# Antibody Fv substitutions against a bacterial HEAT repeat protein

The target is a bacterial HEAT repeat domain-containing protein.

Target sequence: MPFLFGKKKPVSENETFVALMQLARRDPDFREQISAILSMDDFHRKSALNSITDNMRMQNAPKDLVRAMESLADDAVAERALELIKNAK

Starting Fv, with the heavy chain (HC) and light chain (LC) each numbered sequentially: VH: QVQLQQSGPELVRPGVSVKISCKGSGYTFTKFEMHWVKQSHAKSLEWIGVFDPKNGDTNYNQKFKGRATMTVDKSSSTAYMELARLTSEDSAIYYCARAGDNWPLLGSMAYWGQGTSVTVSS VL: DIVLTQSPASLAVSLGQRATISCRASESLNKNGYQFLNWFQQKPGQPPKLLISAVSHRESGVPARFIGSGSGTDFSLNIHPVEEDDTAMYFCQQASSSPQTFGGGTKLEIK

Backbone model:
């Protein structure tokens, strides 16, 4: 057990978040949608993510996946996600 | 079919406020941003701001901040824009516009109301 | 604020010919390879109608003769062949930076 067990991992290191970014790397349509959202200003990024996650909940998407998508509203997480997607060449 | 129905023309005196409504139908009102735009004449379009009806977040053009107030009533699927301390320079057509769904429509103004004419006369 | 400068302010084009409308931004609209530059058509007594989003994406129902292009600070709308129904005002608009801003408009007339 890491002696940091009581701390949350940074969201960008979450296994579900990494899997979401790997999906973005492999699916061109999803990659373009996410990259465009992450390139918008804070207001529009948060608004777009709210719409997407609401639709995911209505479709009964796994809760971990919804939370990973919601985490992209955070500026640092969004920056890291763009970096991970760009390295998927 | 997305429709945005705006309130009717306003004739007002300088110094008062006007409140314009925009009722959305044919879509889930809280899923999409609502923009407000001023058109003073054929070549003058100005963005007033944008409202996220789900969480109440706003982003105003600084030119209108402090005078324009955007609100919504979720239960009636209606957006409002109130403009205070009117002068003759506020005489214009005011539009609401709903954002598009996904890239490449993100941040766009994809669906527009018919416009509300505001005339400020002394 | 990003200023969008359209040119020409008006043009008259013969039926079937090419109309070219320019939009120049005061700073780059590029955000990580994405450019939120849109084109609107407005006919008298009507609200603006979205024609093109994301520089070059035609909206549903917009004819293929409307072609948006450009990058960075220089963008254009090409209409070829021009038809009678194309008589309107045309505006570029950017959503890359807040506040969102519009170009000054271009009036297109068919001779």
């Amino acid at each position: 057990m890491p002696f940091l067990f009581g701390k949350k991992k940074p969201v960008s290191e979450n296994e579900t978040f990494v899997a979401l970014m790997q999906l973005a790397r492999r699916d061109p349509d999803f990659r373009e949608q996410i990259s465009a959202i992450l390139s918008m200003d804070d207001f529009h990024r948060k608004s777009a993510l709210n719409s997407i996650t609401d639709n995911m909940r209505m479709q009964n998407a796994p809760k971990d996946l919804v939370r990973a998508m919601e985490s992209l509203a955070d500026d640092a997480v969004a920056e890291r996600a763009l970096e991970l997607i760009k390295n998927a060449k | 079919q997305v429709q945005l129905q705006q309130s009717g023309p306003e004739l007002v005196r300088p110094g008062v406020s006007v409140k314009i409504s925009c009722k959305g139908s044919g879509y889930t009102f809280t899923k999409f941003e609502m923009h407000w735009v001023k058109q003073s004449h054929a070549k003058s379009l100005e963005w007033i701001g944008v409202f996220d009806p789900k969480n109440g977040d706003t982003n105003y053009n600084q030119k209108f901040k402090g005078r324009a107030t955007m609100t919504v009533d979720k239960s009636s699927s209606t957006a409002y824009m109130e403009l205070a301390r009117l002068t003759s320079e506020d005489s214009a057509i005011y539009y609401c516009a709903r954002a598009g769904d996904n890239w490449p429509l993100l941040g766009s103004m994809a669906y527009w109301g018919q416009g509300t004419s505001v005339t400020v006369s002394s | 604020d990003i200023v969008l400068t359209q040119s020409p302010a008006s043009l008259a084009v013969s039926l079937g010919q090419r109309a070219t409308i320019s939009c120049r931004a005061s700073e780059s609209l590029n955000k990580n390879g994405y450019q939120f530059l849109n084109w609107f058509q407005q006919k008298p007594g009507q609200p603006p109608k979205l024609l093109i989003s994301a520089v070059s994406h035609r909206e549903s129902g917009v004819p293929a003769r409307f072609i948006g292009s450009g990058s960075g600070t220089d963008f254009s709308l090409n209409i070829h062949p021009v038809e009678e129904d194309d008589t309107a005002m045309y505006f570029c608009q950017q959503a890359s930076s807040s506040p969102q801003t519009f170009g000054g408009g271009t009036k297109l007339e068919i001779k």

All structures and binding effects here are computed predictions, not experimental findings.

## The loops facing target D54, S39 and A36

The HC K54->Y / LC N32->Q mutant was predicted to be a far weaker binder than the starting design. HC K54 had lain against target N50 and formed a salt bridge with target D54, while LC N32 had hydrogen-bonded to target S39 and touched target L82. The mutant could not be placed reliably. Tyrosine lacks lysine's charge and glutamine puts its amide farther out, so either change could have been responsible.

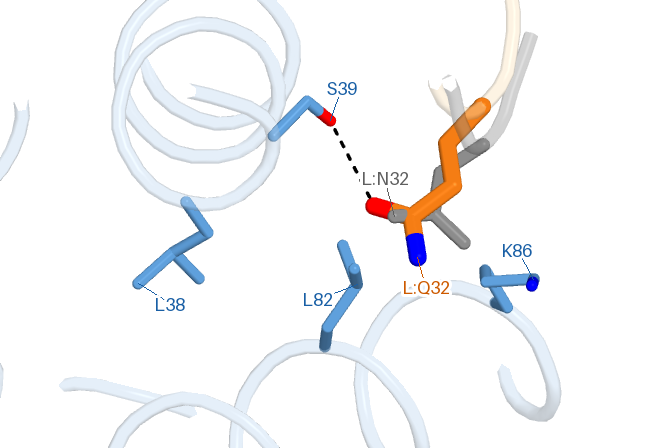
LC N32->Q, with the old side chain in gray, the new one in orange, and target L38, S39, L82 and K86 in blue. Each close-up shows one of several predicted models, with close polar atoms joined by dashes; a bond that most other predictions lack is treated as absent in the text.

In the model, LC N32->I alone appeared to compromise binding relative to the start. Its pose was also uncertain, but an isoleucine side chain cannot hydrogen-bond to target S39, which may explain the loss.

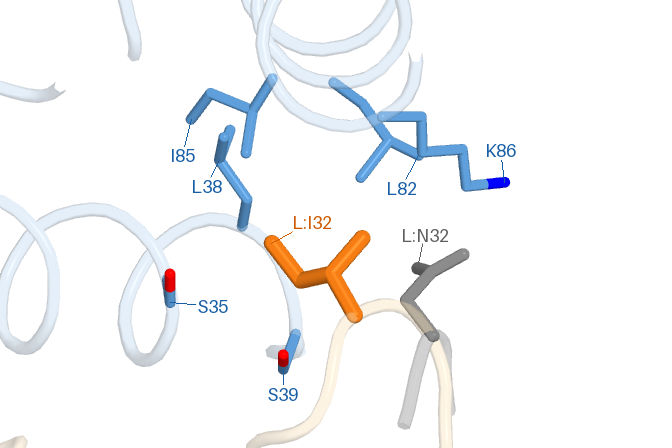
LC N32->I near target S39, L82 and K86.

With HC W103->Q / HC L106->R introduced, predicted affinity fell sharply. HC W103 had covered target E32, Q33 and A36, hydrogen-bonding to the first two, and HC L106 had rested on target A36, I37 and M40. No dependable pose emerged. Polar replacements probably suited this partly hydrophobic surface poorly, though their effects could not be separated. The starting Fv remained the working design.

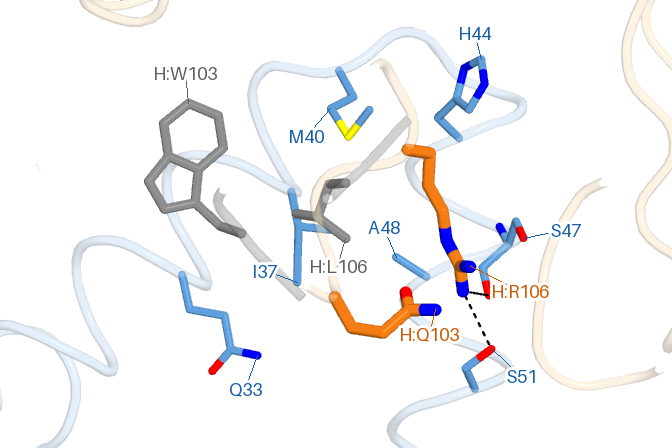
HC W103->Q / HC L106->R with target Q33, I37, M40 and H44.

LC K31->R yielded a binder expected to grip the target more firmly. Lysine had simply leaned on target S39, whereas arginine kept that contact and added a backbone hydrogen bond. The benefit may therefore have come from how CDR-L1 settled, especially as the charge was unchanged. This mutant became the working design.

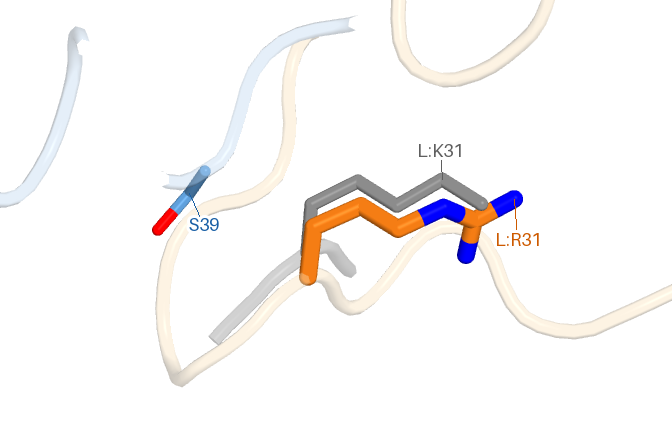
LC K31->R beside target S39.

## The target surface from E32 to F43

The binder with LC Y34->W underperformed the working design in the prediction. Both rings lay across target E32, S35, A36 and S39, but the hydrogen bond moved from E32 to S35. Although HC L106 gained contact with target A48, HC W103 lost its hydrogen bond to target E32 and HC N102 left target Q33. The larger ring may have disturbed CDR-H3, which shared this helix.

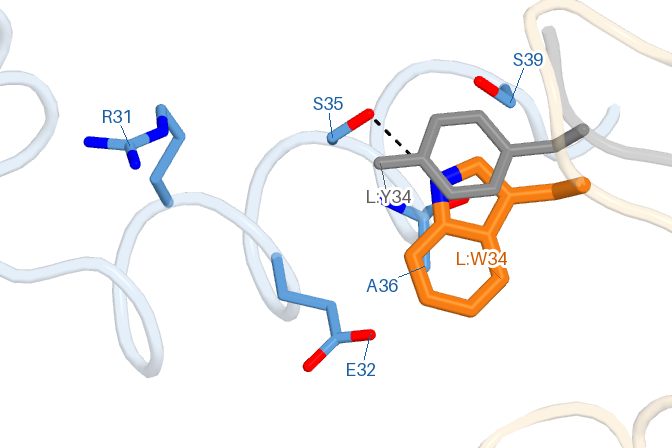
LC Y34->W against target E32, S35, A36 and S39.

The HC V50->M / LC F36->V mutant was modelled as a much weaker binder than the working design. HC V50 had touched target F43, and LC F36 had touched target M40. Crowding at the first site and lost coverage at the second were both plausible, but there was no trustworthy pose to distinguish them.

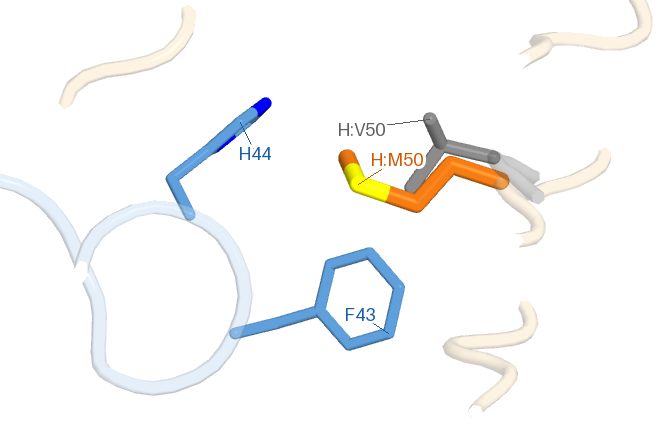
HC V50->M near target F43 and H44.

In the calculation, HC F51->L / LC Y34->F appeared to boost binding. HC position 51 only grazed target F43 before and after. LC F34 stayed on target E32, S35 and A36, giving up tyrosine's hydrogen bond and its contact with target S39. Elsewhere, HC D52 and D57 left target F43, and HC W103 lost its hydrogen bond to target E32. These losses do not explain the gain, and neither substitution was tested alone. Both were carried forward.

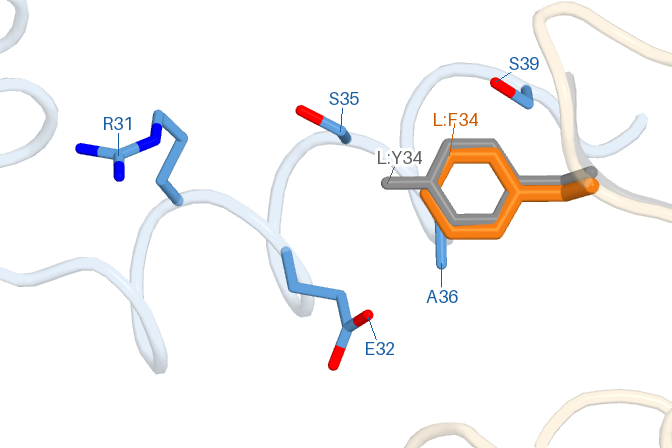
LC Y34->F with target E32, S35, A36 and S39.

With HC L106->M introduced, computed affinity fell. Leucine had sat on target A36, I37 and M40, while methionine found no stable contact. CDR-H3 was repositioned, with HC W103 moving from target E32 to target M40 and H44, and HC P104 meeting target A36. HC E33 and K54 also lost contact with target F43 and N50, respectively. Leucine's branched shape seemed to anchor the loop better than a flexible chain could.

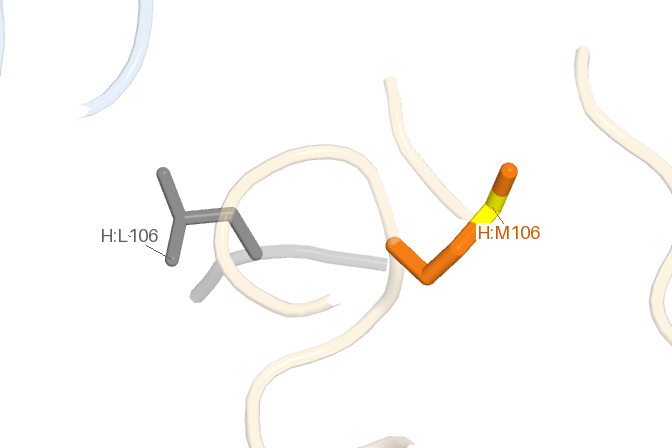
HC L106->M, with the old binder laid onto the new pose and no target residue close enough to draw.

## CDR-H2 and the helix bearing target F43 and S47

HC D52->G yielded a binder predicted to hold the target far less firmly. Aspartate had hydrogen-bonded to target S47, whereas glycine merely brushed target F43. HC D57 regained contact with that ring, but HC K54 left target N50, HC L106 left target A36, and HC W103 lost its backbone hydrogen bond to target Q33. Removing one polar anchor apparently loosened both loops.

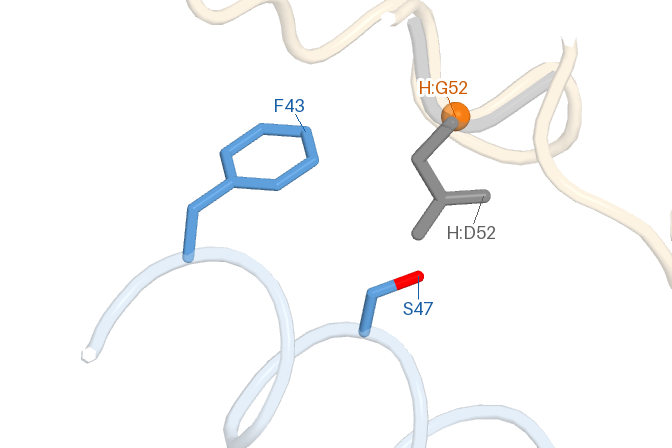
HC D52->G beside target F43 and S47.

The binder with HC D52->K fell far short of the working design in the model. Lysine reached target F43 and S47 but made no hydrogen bond. HC W103 gained packing against target Q33, while HC K54 again lost target N50. Together with the glycine result, this suggested that the site needed aspartate's short, hydrogen-bond-accepting side chain, and that filling the space was not enough.

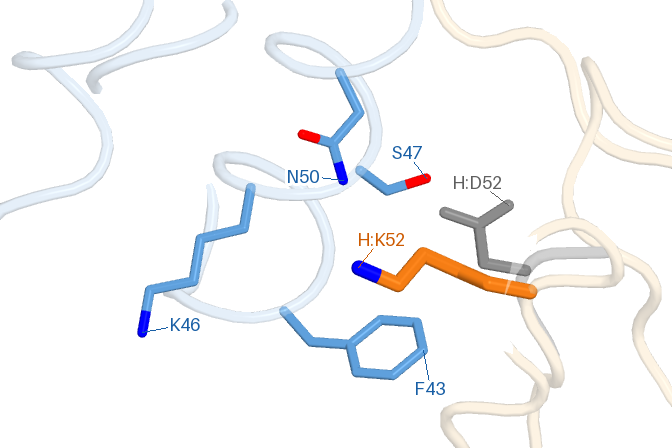
HC D52->K among target F43, K46, S47 and N50.

The HC V50->F / HC L51->V mutant was a far weaker predicted binder than the working design. HC V50 had met target F43 directly, with HC L51 hardly reaching it, and the mutant's placement was unreliable. As with methionine earlier, bulk at HC position 50 may have crowded that ring, but both mutants carried a second substitution.

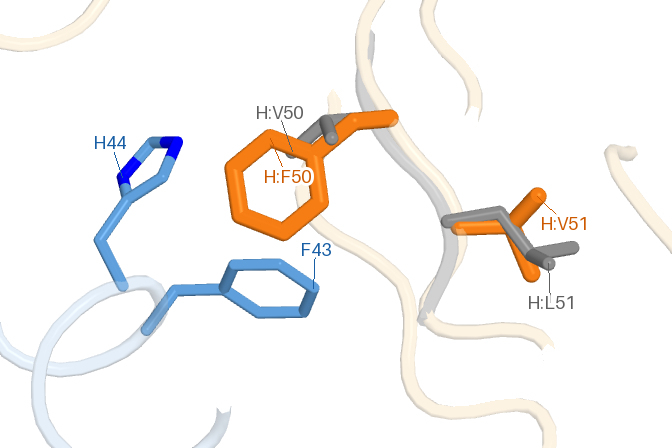
HC V50->F / HC L51->V laid onto the earlier design's pose, with target F43 and H44.

## CDR-L1, CDR-H2 and CDR-H1 across the site

In the model, LC F34->W appeared to weaken binding. Tryptophan kept phenylalanine's contacts, reached target S39 and hydrogen-bonded to target S35. However, the hydrogen bonds from HC W103 to target Q33 and LC N32 to target S39 disappeared, as did the contact between HC L106 and target A36. In both backgrounds, tryptophan seemed to fit at its neighbours' expense.

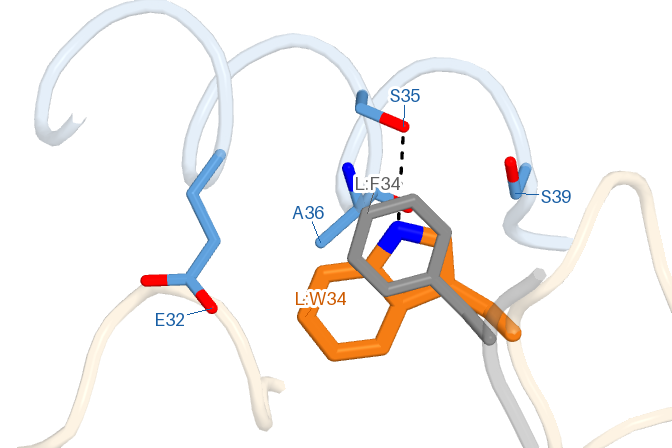
LC F34->W against target E32, S35, A36 and S39.

With HC V50->A introduced, predicted affinity rose. Alanine still touched target F43, and HC D52 recovered its contact with the same ring. The smaller side chain probably let CDR-H2 sit more snugly, consistent with the poor showing of both mutants that enlarged it. This substitution joined the working design.

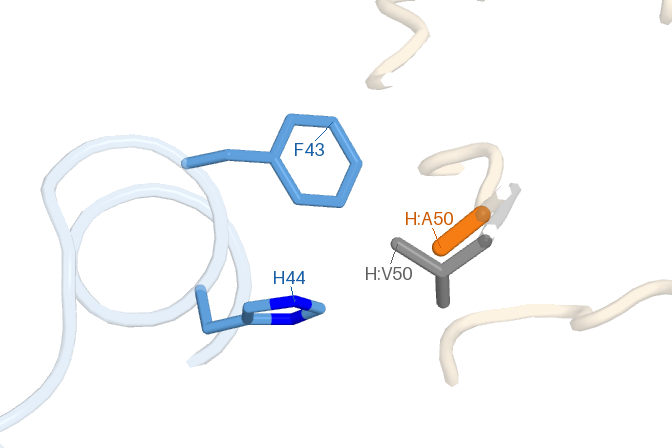
HC V50->A next to target F43 and H44.

LC N32->M yielded a binder expected to grip less firmly. By now, asparagine touched and hydrogen-bonded to both target S39 and K86. Methionine offered only packing against target S39 and L82, and LC R31 lost its backbone hydrogen bond too. As with isoleucine, hydrophobic bulk seemed a poor trade for a short amide.

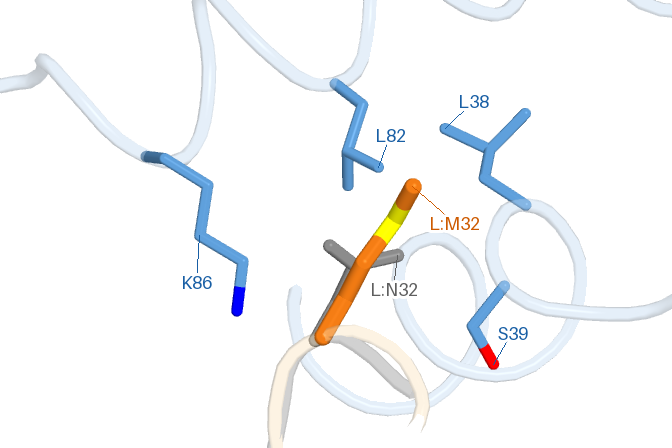
LC N32->M near target L38, S39, L82 and K86.

The binder with HC F32->K was predicted to underperform the working design by a wide margin. Phenylalanine had scarcely reached target S51, and lysine hydrogen-bonded to it. However, HC L106 exchanged target A36 and M40 for target A48, and HC W103 traded its backbone hydrogen bond to target Q33 for simple contact. The phenylalanine may have supported CDR-H3 from within the antibody.

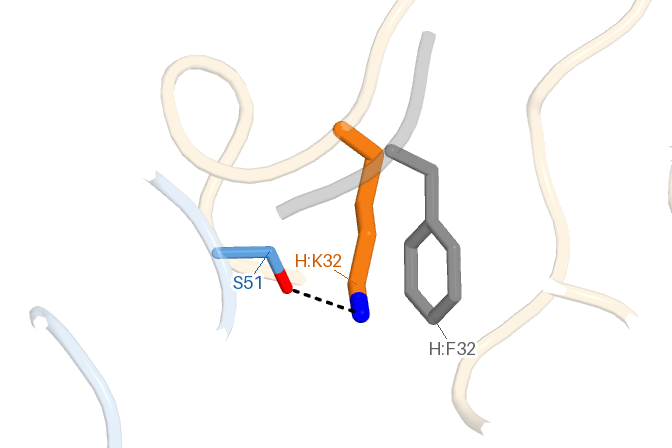
HC F32->K beside target S51.

## The whole interface

The best design carried HC V50->A / HC F51->L / LC K31->R / LC Y34->F. It was predicted to bind far better than the start, with a confidently modelled interface.

Final sequence: VH: QVQLQQSGPELVRPGVSVKISCKGSGYTFTKFEMHWVKQSHAKSLEWIGALDPKNGDTNYNQKFKGRATMTVDKSSSTAYMELARLTSEDSAIYYCARAGDNWPLLGSMAYWGQGTSVTVSS VL: DIVLTQSPASLAVSLGQRATISCRASESLNRNGFQFLNWFQQKPGQPPKLLISAVSHRESGVPARFIGSGSGTDFSLNIHPVEEDDTAMYFCQQASSSPQTFGGGTKLEIK

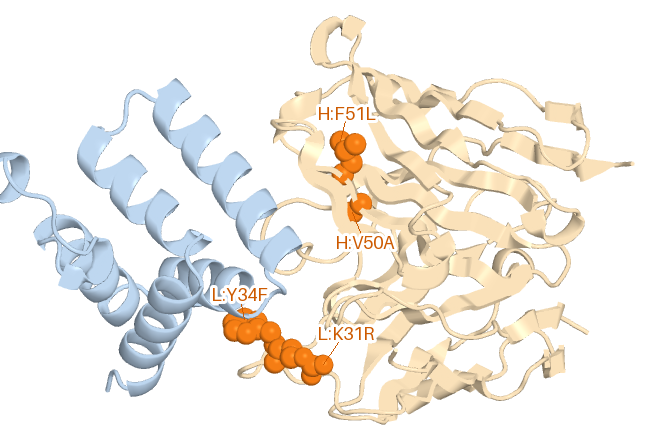
The final complex, with the target in pale blue, the binder in pale orange and the substituted side chains as orange spheres.

The predictions favored closely fitted nonpolar side chains around target A36 and M40: leucine at HC 106, tryptophan at HC 103, and phenylalanine at LC 34 and 36. Of these, HC W103 and LC F36 were only replaced in double mutants. Opposite target F43, a small residue was preferred at HC 50.

The favored polar contacts came from aspartate at HC 52, which ended up against target S47 and hydrogen-bonded to target N50, asparagine at LC 32 for target S39 and K86, and arginine at LC 31 beside target S39. The final model also retained untested hydrogen bonds from HC E33 to target H44 and S47, LC Q100 to target H44, and the HC K31 backbone to target S51.

The predictions argued against tryptophan at LC 34, hydrophobic residues at LC 32, methionine at HC 106, glycine or lysine at HC 52, lysine at HC 32 and, less certainly, bulk at HC 50. A new hydrogen bond did not pay off when CDR-H3 lost established contacts along the way.